# Fitting a minibinder to an L,D-transpeptidase domain

A tryptophan sits on a strand of the target, an L,D-transpeptidase catalytic domain from Alteromonadales, among hydrophobic neighbours and charged loops. A 64-residue minibinder faces this site with helices 1 and 3. Nothing here is measured in a lab: structures and outcomes alike are computed.

Target sequence: MNKKQIKILAVVASSFISTSVFASDAEILKLGPYTGLLWPDGSGVIGKPYDVEKFKDRWSFLIKVDEMNDDQEITVDRKAYKNTDEFGKIRLSANIYLWLNISKAEEEILCVAGHDYPGKKAMIRVDKHDPIETNVSGCVALDDELDSLLKGGTKITIRGYHWPYGGAETFQIDLAGYTTTIDFLRGKRRE

Starting binder: SEREAYKRFEQRIADATNDEQLDEIREEIKNSPELGPKVREVLYQTVDGRKAQVEKERREREGQ

Here is the predicted structure of the unmutated complex.
């Protein structure tokens, strides 16, 4: 083959390889009013198509086997935001977000992720209920009382400290879809 | 990866403030080699939801 034939053959081969883009590996989740995507690596998202009043993002999750101890890991996270004006304009946090580990029923935790200032504790508050102080890692047990507050709640306010900045950062997370998401994922636990 | 592309587009949709930006994002979703048809459809729904939000915000600013 001359160089022109080789180039043509290589372009066709590359195009053929690229056409695998039609093969999406994601599974569509139908969870009542919510939809989601589940990829083969155990990662996924759950939410509504962009909710004008409630969602700016979806709940993100990971279902994976921990390579160190063969235990199943199930984690969930959601972006935190601030309202910046009365028209519902939002600003997403770059560093602070909500993170949960629900791998084992007796050891579920909720954390203010991005809280990493040594010696300081984060704070969480569901709607207008009393604030709850975390440990210095930014975590608190996700006990039945807190879970019930989240399931019945509209928003959670989180406050954390991101090193090396001394000022607290306070954001909100919309709790819409929490119940659907957490129930789906708890159902994925292996017994 | 498809997941990484999904998250980038989702963030760009959330950051968009007008229909022109959202129409550009929709075209990029359509043409992205990283996305399969299932994920593309979910992103189109996300664009449509954001367009409704942007229009609602516009009407509230203008008193319409």
């Amino acid at each position: 083959m001359n160089k022109k034939q080789i180039k043509i053959l290589a372009v066709v081969a590359s195009s053929f390889i690229s056409t695998s883009v039609f093969a999406s590996d994601a599974e569509i989740l139908k969870l009542g009013p919510y939809t989601g995507l589940l990829w083969p690596d155990g990662s996924g998202v759950i939410g509504k198509p962009y909710d004008v009043e409630k969602f700016k993002d979806r709940w993100s999750f990971l279902i994976k086997v921990d390579e160190m101890n063969d235990d199943q890991e199930i984690t969930v996270d959601r972006k935190a935001y601030k309202n910046t004006d009365e028209f519902g304009k939002i600003r997403l946090s770059a560093n602070i977000y909500l993170w949960l580990n629900i791998s084992k029923a007796e050891e579920e935790i909720l954390c203010v992720a991005g809280h990493d200032y040594p010696g300081k504790k984060a704070m969480i508050r569901v709607d207008k209920h009393d604030p709850i102080e975390t440990n210095v890692s930014g975590c608190v047990a996700l006990d039945d009382e807190l879970d019930s507050l989240l399931k019945g709640g509209t928003k959670i306010t989180i406050r954390g400290y991101h090193w090396p900045y001394g000022g607290a950062e306070t954001f909100q997370i919309d709790l819409a879809g929490y119940t659907t998401t957490i129930d789906f994922l708890r159902g994925k636990r292996r017994e | 990866s498809e997941r990484e592309a999904y998250k980038r587009f989702e963030q760009r949709i959330a950051d968009a403030t007008n229909d022109e930006q959202l129409d550009e994002i929709r075209e990029e979703i359509k043409n992205s080699p990283e996305l399969g048809p299932k994920v593309r459809e979910v992103l189109y729904q996300t664009v449509d939801g954001r367009k409704a939000q942007v229009e609602k915000e516009r009407r509230e600013r203008e008193g319409q």

Each step is compared with the parent sequence, the best design so far. Residues belong to the binder unless introduced as the target's.

## The two helices

Q: Y6 in helix 1 lies against target L37, W39 and V45 and hydrogen-bonds to target R58; V39 in helix 3 touches target L37. Before Y6F with V39W goes on the order sheet, does it hurt binding?

A: Yes, predicted binding suffers. No reliable pose emerges; a lost hydroxyl or a crowded tryptophan could be responsible.

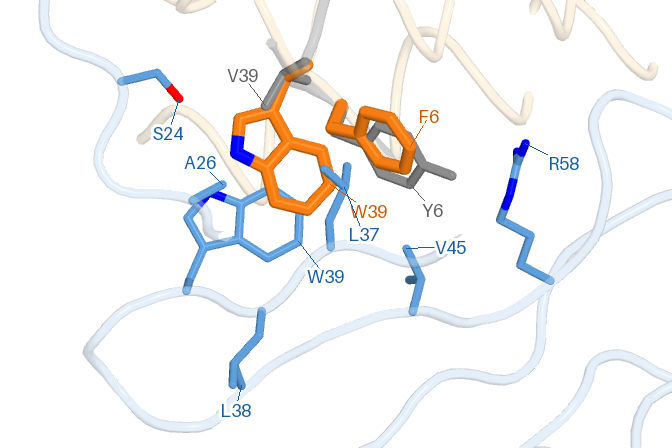
Y6F and V39W overlaid on the parent pose near target L37 and W39, with old side chains gray, new ones orange and target residues blue. Here and below, any dashes link polar atoms that lie close in one sampled model; the text goes by what most predictions agree on, which may be fewer bonds.

Q: E2 in helix 1 hydrogen-bonds to target S24 and W39; R61 in helix 3 touches target F87. Do E2L, Y6L and R61E make a better or worse binder?

A: A worse one, as modelled, with uncertain placement. Neither leucine can supply the old side-chain hydrogen bonds, which may contribute.

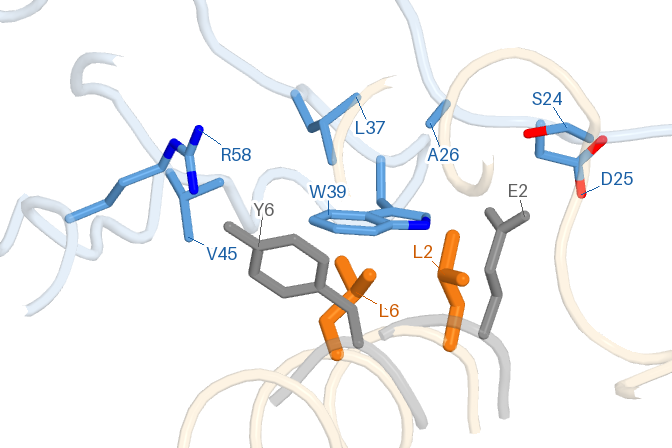
E2L and Y6L overlaid on the parent pose near target S24, W39 and R58.

## Along helix 3

Q: Q53 rests on target V52. Does Q53Y improve recognition?

A: Yes, predicted recognition improves, and Q53Y is kept. The ring meets target E53, while E57 reaches target F87, perhaps seating this end of the helix better.

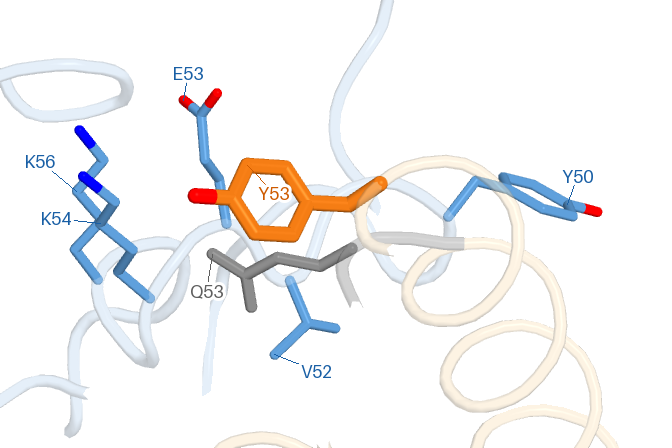
Q53Y beside target V52 and E53.

Q: G49 grazes target Y50. Does G49I favour or disfavour binding?

A: It strongly disfavours predicted binding. No dependable pose remains, suggesting too little room for a branched side chain.

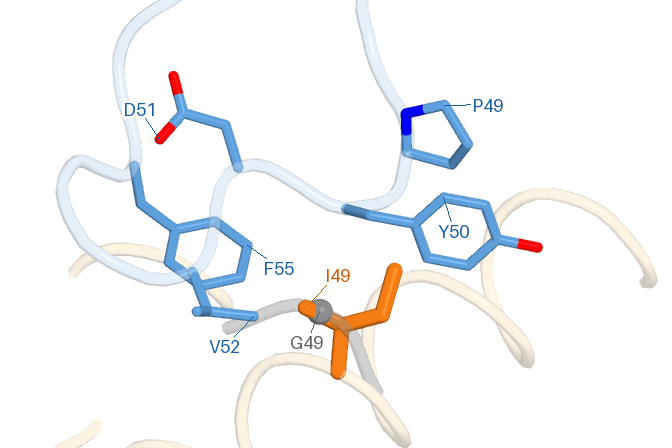
G49I near target P49 and Y50.

Q: K38 touches target I28, V42 touches target L37, and E60 has no steady partner. Would K38I, V42Y and E60L hurt binding?

A: No, they are predicted to help, and all carry forward. Y42 spreads across target I28, T35, G36, L37 and R58, hydrogen-bonding to that arginine and the target T35 backbone. I38 adds packing and a backbone hydrogen bond with target S24; L60 stays free. Tyrosine plausibly covers surface that valine cannot reach, though its effect is not isolated.

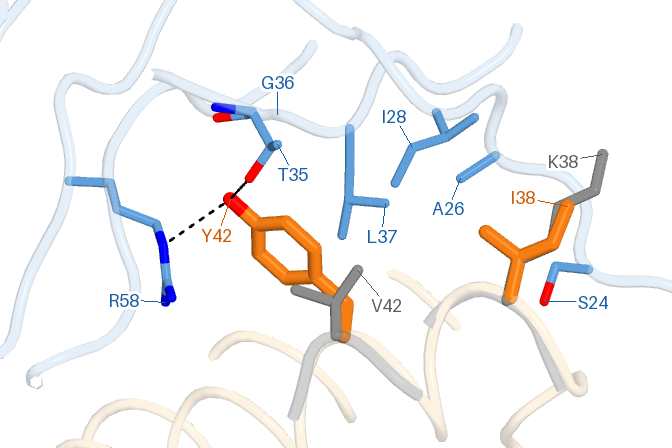
V42Y and K38I with target S24, I28, T35 and R58.

Q: T46 hydrogen-bonds to target R58; A52 and E57 currently lack steady contacts. Is the binder better or worse with T46F, A52K and E57L?

A: Worse, by prediction. F46 trades the arginine for target P49, L57 meets target F87, and K52 stays free. The added packing may not repay the lost hydrogen bond.

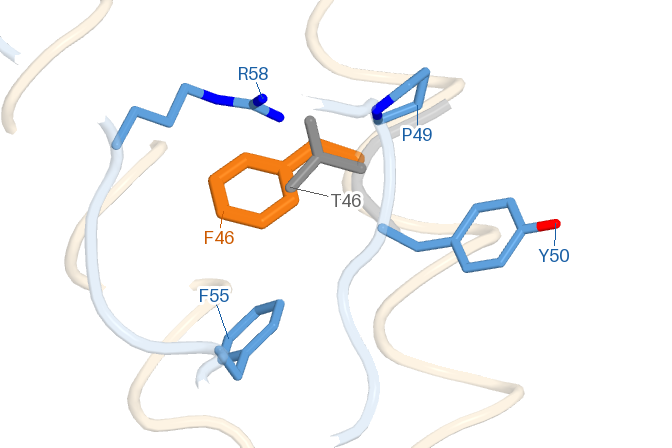
T46F near target P49 and R58.

## Around the target's arginine and neighbouring loop

Q: In helix 1, E10 forms a salt bridge with target R58 and I13 has no steady partner; R61 touches target F87. Do E10K, I13V and R61W improve recognition?

A: No, computed recognition worsens. K10 bonds to the target K56 backbone but approaches the like charge of target K79, and Y42 loses its bond to target T35. W61 keeps the old contact and V13 makes none, so charge reversal is the likeliest cause.

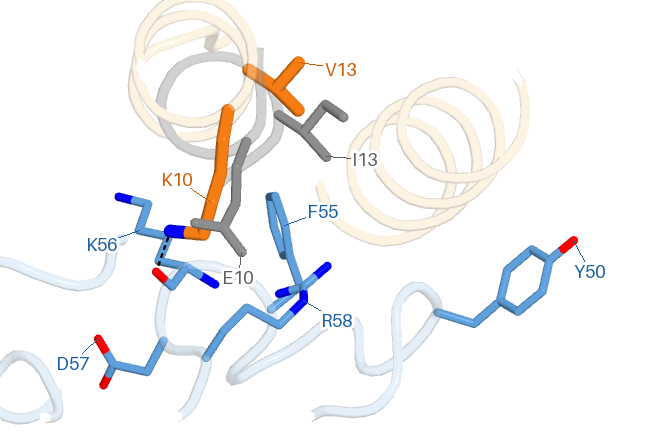
E10K and I13V near target K56 and R58.

Q: Y42 spans target I28, L37 and R58, while G49 now has no lasting contact. Do Y42V and G49H favour binding?

A: They heavily disfavour it in the model, leaving no trustworthy pose. Losing the ring and crowding position 49 are both plausible causes.

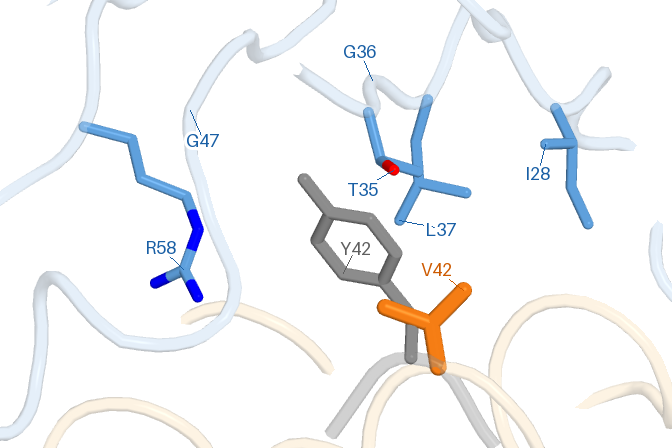
Y42V beside target I28, L37 and R58.

Q: V39 touches target L37 and bonds through its backbone to target S24; R50 and Y53 brush target K54 and E53, respectively. Before ordering V39Y, R50Y and Y53F, should we expect harm?

A: Yes, predicted binding suffers greatly. The binder cannot be placed reliably; as with V39W, an aromatic at 39 may be too large.

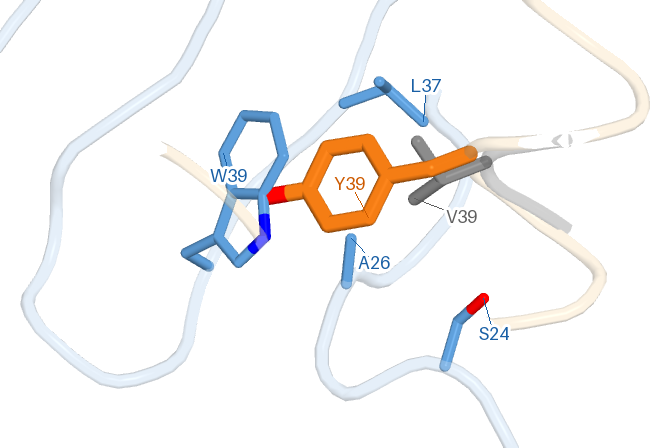
V39Y overlaid on the parent pose near target S24 and L37.

Q: A52 has no steady partner, and Y53 skims target E53. Do A52K and Y53K make a better or worse binder?

A: A worse predicted binder. K53 gains a salt bridge with target D51 and K52 stays free, but distant hydrogen bonds to target S24 and A26 disappear, possibly outweighing the gain.

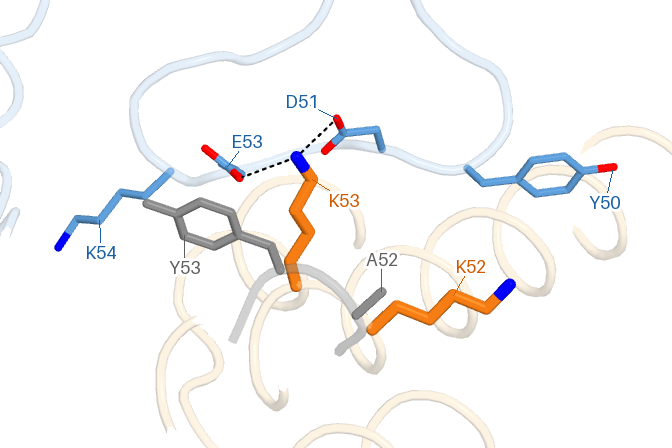
Y53K and A52K near target D51 and E53.

Q: Y6 and Y42 both contact target L37 and R58, and R61 meets target F87. Do Y6P, Y42E and R61P improve recognition?

A: No, modelled recognition worsens sharply, with no credible pose. Both rings are gone, and the prolines probably disturb the helices.

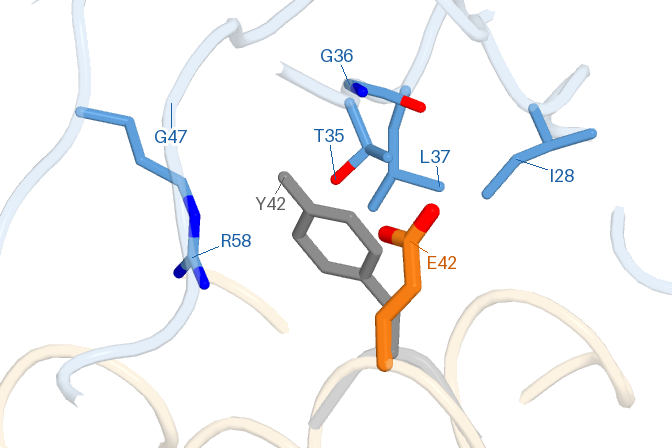
Y42E overlaid on the parent pose near target L37 and R58.

## Along helix 1

Q: Y6 hydrogen-bonds to target R58, loop residue T17 is unengaged, and Y53 grazes target E53. Do Y6F, T17D and Y53T favour or disfavour binding?

A: They disfavour predicted binding. F6 keeps its packing but loses the bond, and Y42 leaves target T35. D17 stays free, while T53 only brushes the target. The missing hydroxyl at 6 may matter, though it is not tested alone.

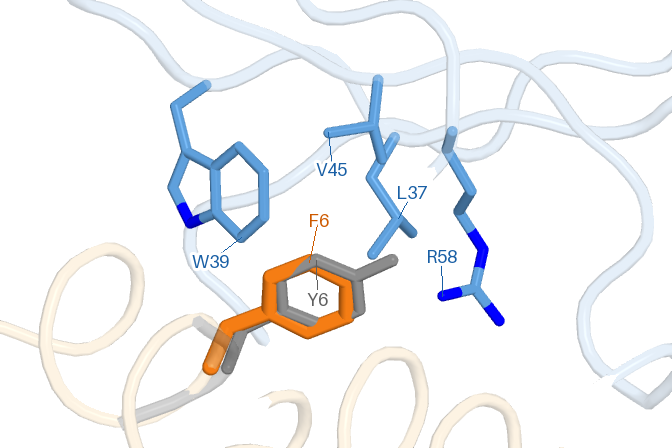
Y6F among target L37, W39, V45 and R58.

Q: Neither D15 in helix 1 nor the binder's own R58 in helix 3 steadily contacts the target. Would D15I and R58Y hurt binding?

A: No, the prediction is essentially neutral. I15 meets target I90 and L92, and Y58 grazes target F87, but lost hydrogen bonds to target A26 and S60 may offset this.

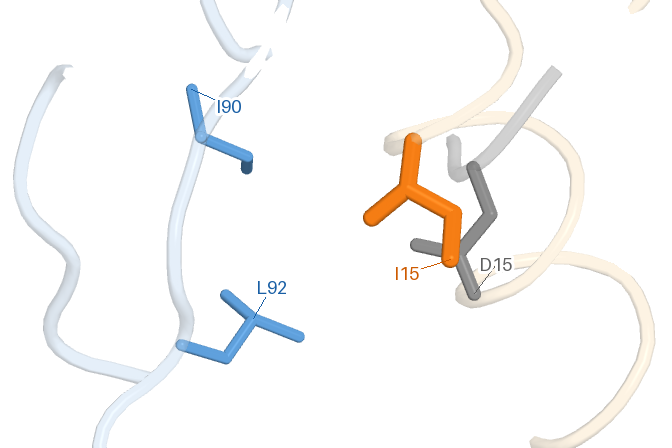
D15I beside target I90 and L92.

Q: R3 contacts target W39, D41 and S43, E10 pairs with target R58, and E57 is unengaged. Do R3K, E10D and E57D make a better or worse binder?

A: A better one, as computed, and all join the parent sequence. The pose shifts, K3 and D10 preserve the salt bridges, and D57 brushes target K89. Smaller side chains of the same charge may fit better, but the contacts offer no clear explanation.

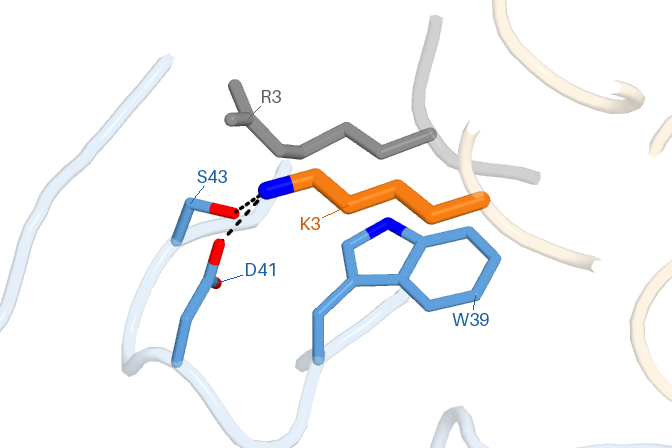
R3K with target W39, D41 and S43.

## Around the target's serine loop

Q: E2 hydrogen-bonds to target S24 and the target D25 backbone and touches target W39; L60 now rests on target F87. Do E2Y and L60M improve recognition?

A: No, predicted recognition is far worse. Y2 merely leans on target S24, M60 disengages, and the pose shifts. I38 and V39 lose their backbone bonds to that serine, a likely part of the cost.

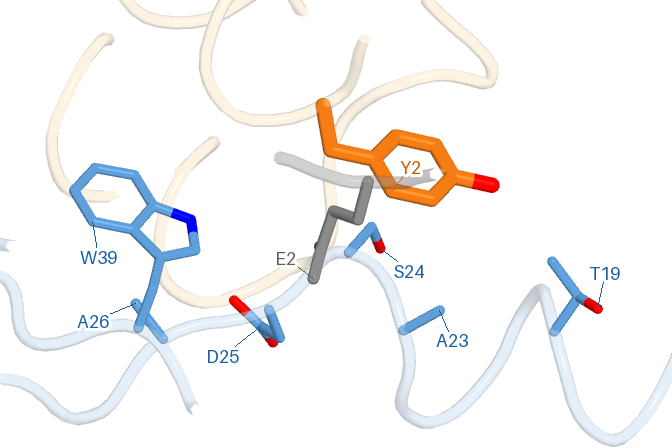
E2Y near target S24, D25 and W39.

Q: In helix 3, I38 contacts target S24 and I28, and Q45 touches target P49 and Y50. Do I38N and Q45V favour or disfavour binding?

A: They favour predicted binding, and both are kept. N38 retains the old contacts and adds a hydrogen bond to the target A26 backbone; V45 holds target P49. E41 and D57 gain salt bridges with target K30 and K89, respectively. An amide seems suited to exposed backbone, though either substitution could drive the gain.

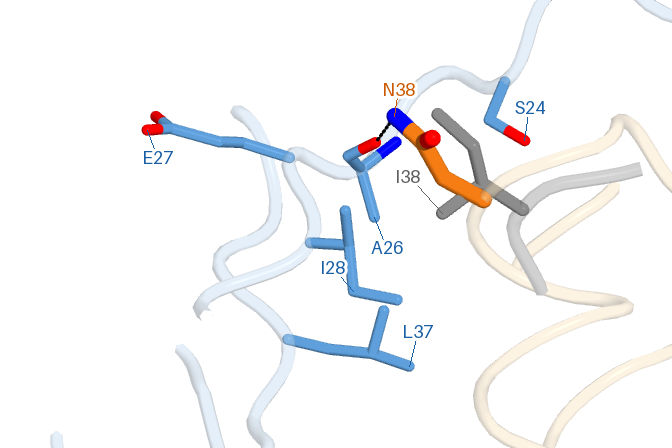
I38N beside target S24, A26 and I28.

Q: E2 still bonds to target S24 and D25, despite the aspartate's like charge. Before E2Y alone goes on the order sheet, does it hurt binding?

A: Yes, modelled binding suffers. Y2 keeps only packing against target S24. The pose shifts, and G36 and N38 lose backbone bonds to that serine, while new ones form with target D25. Glutamate's hydrogen bonds apparently help hold this loop in register.

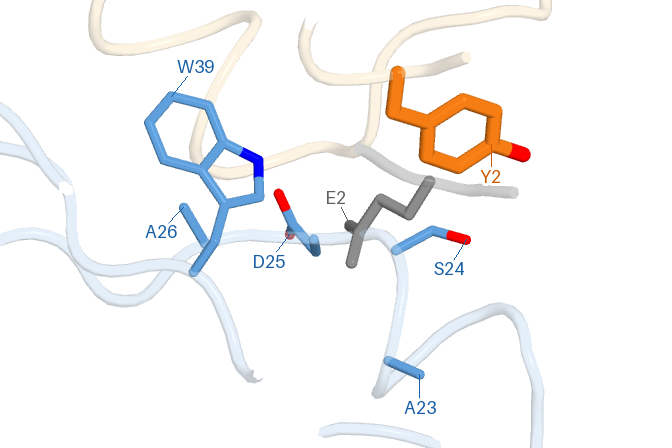
E2Y with target A23, S24 and D25.

## The whole interface

The best design comes from step 16 and is predicted to bind far better than the start. It carries R3K, E10D, K38N, V42Y, Q45V, Q53Y, E57D and E60L.

Final binder: SEKEAYKRFDQRIADATNDEQLDEIREEIKNSPELGPNVREYLYVTVDGRKAYVEKDRRLREGQ

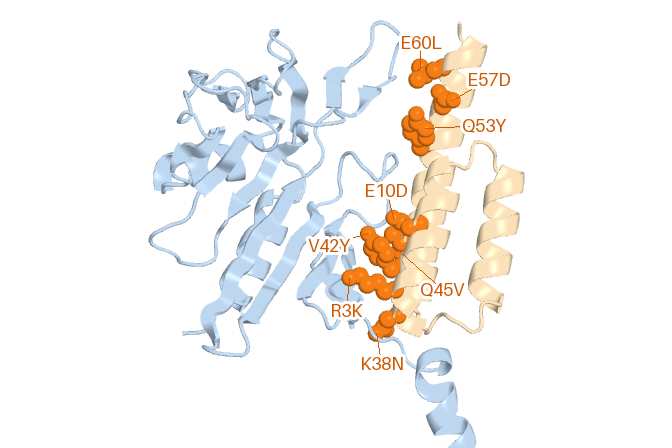
The final complex, with the target pale blue, the binder pale orange and side chains that differ from the start as orange spheres.

The predictions favour tyrosines at 6 and 42 over the hydrophobic strands around target L37, with Y6 also touching target W39 and bonding to target R58. Around that core, they favour polar partners: glutamate at 2 and asparagine at 38 for the target S24 loop, lysine at 3 for target D41, and an acid at 10 for target R58. Further along helix 3, Y53, D57 and L60 meet target V52, K89 and F87, respectively. Only Q53Y shows its benefit in isolation.

They disfavour bulk at 49 and tyrosine at 2. Combined substitutions also argue against aromatics at 39, a positive charge at 10, prolines within the helices, and removing either central tyrosine.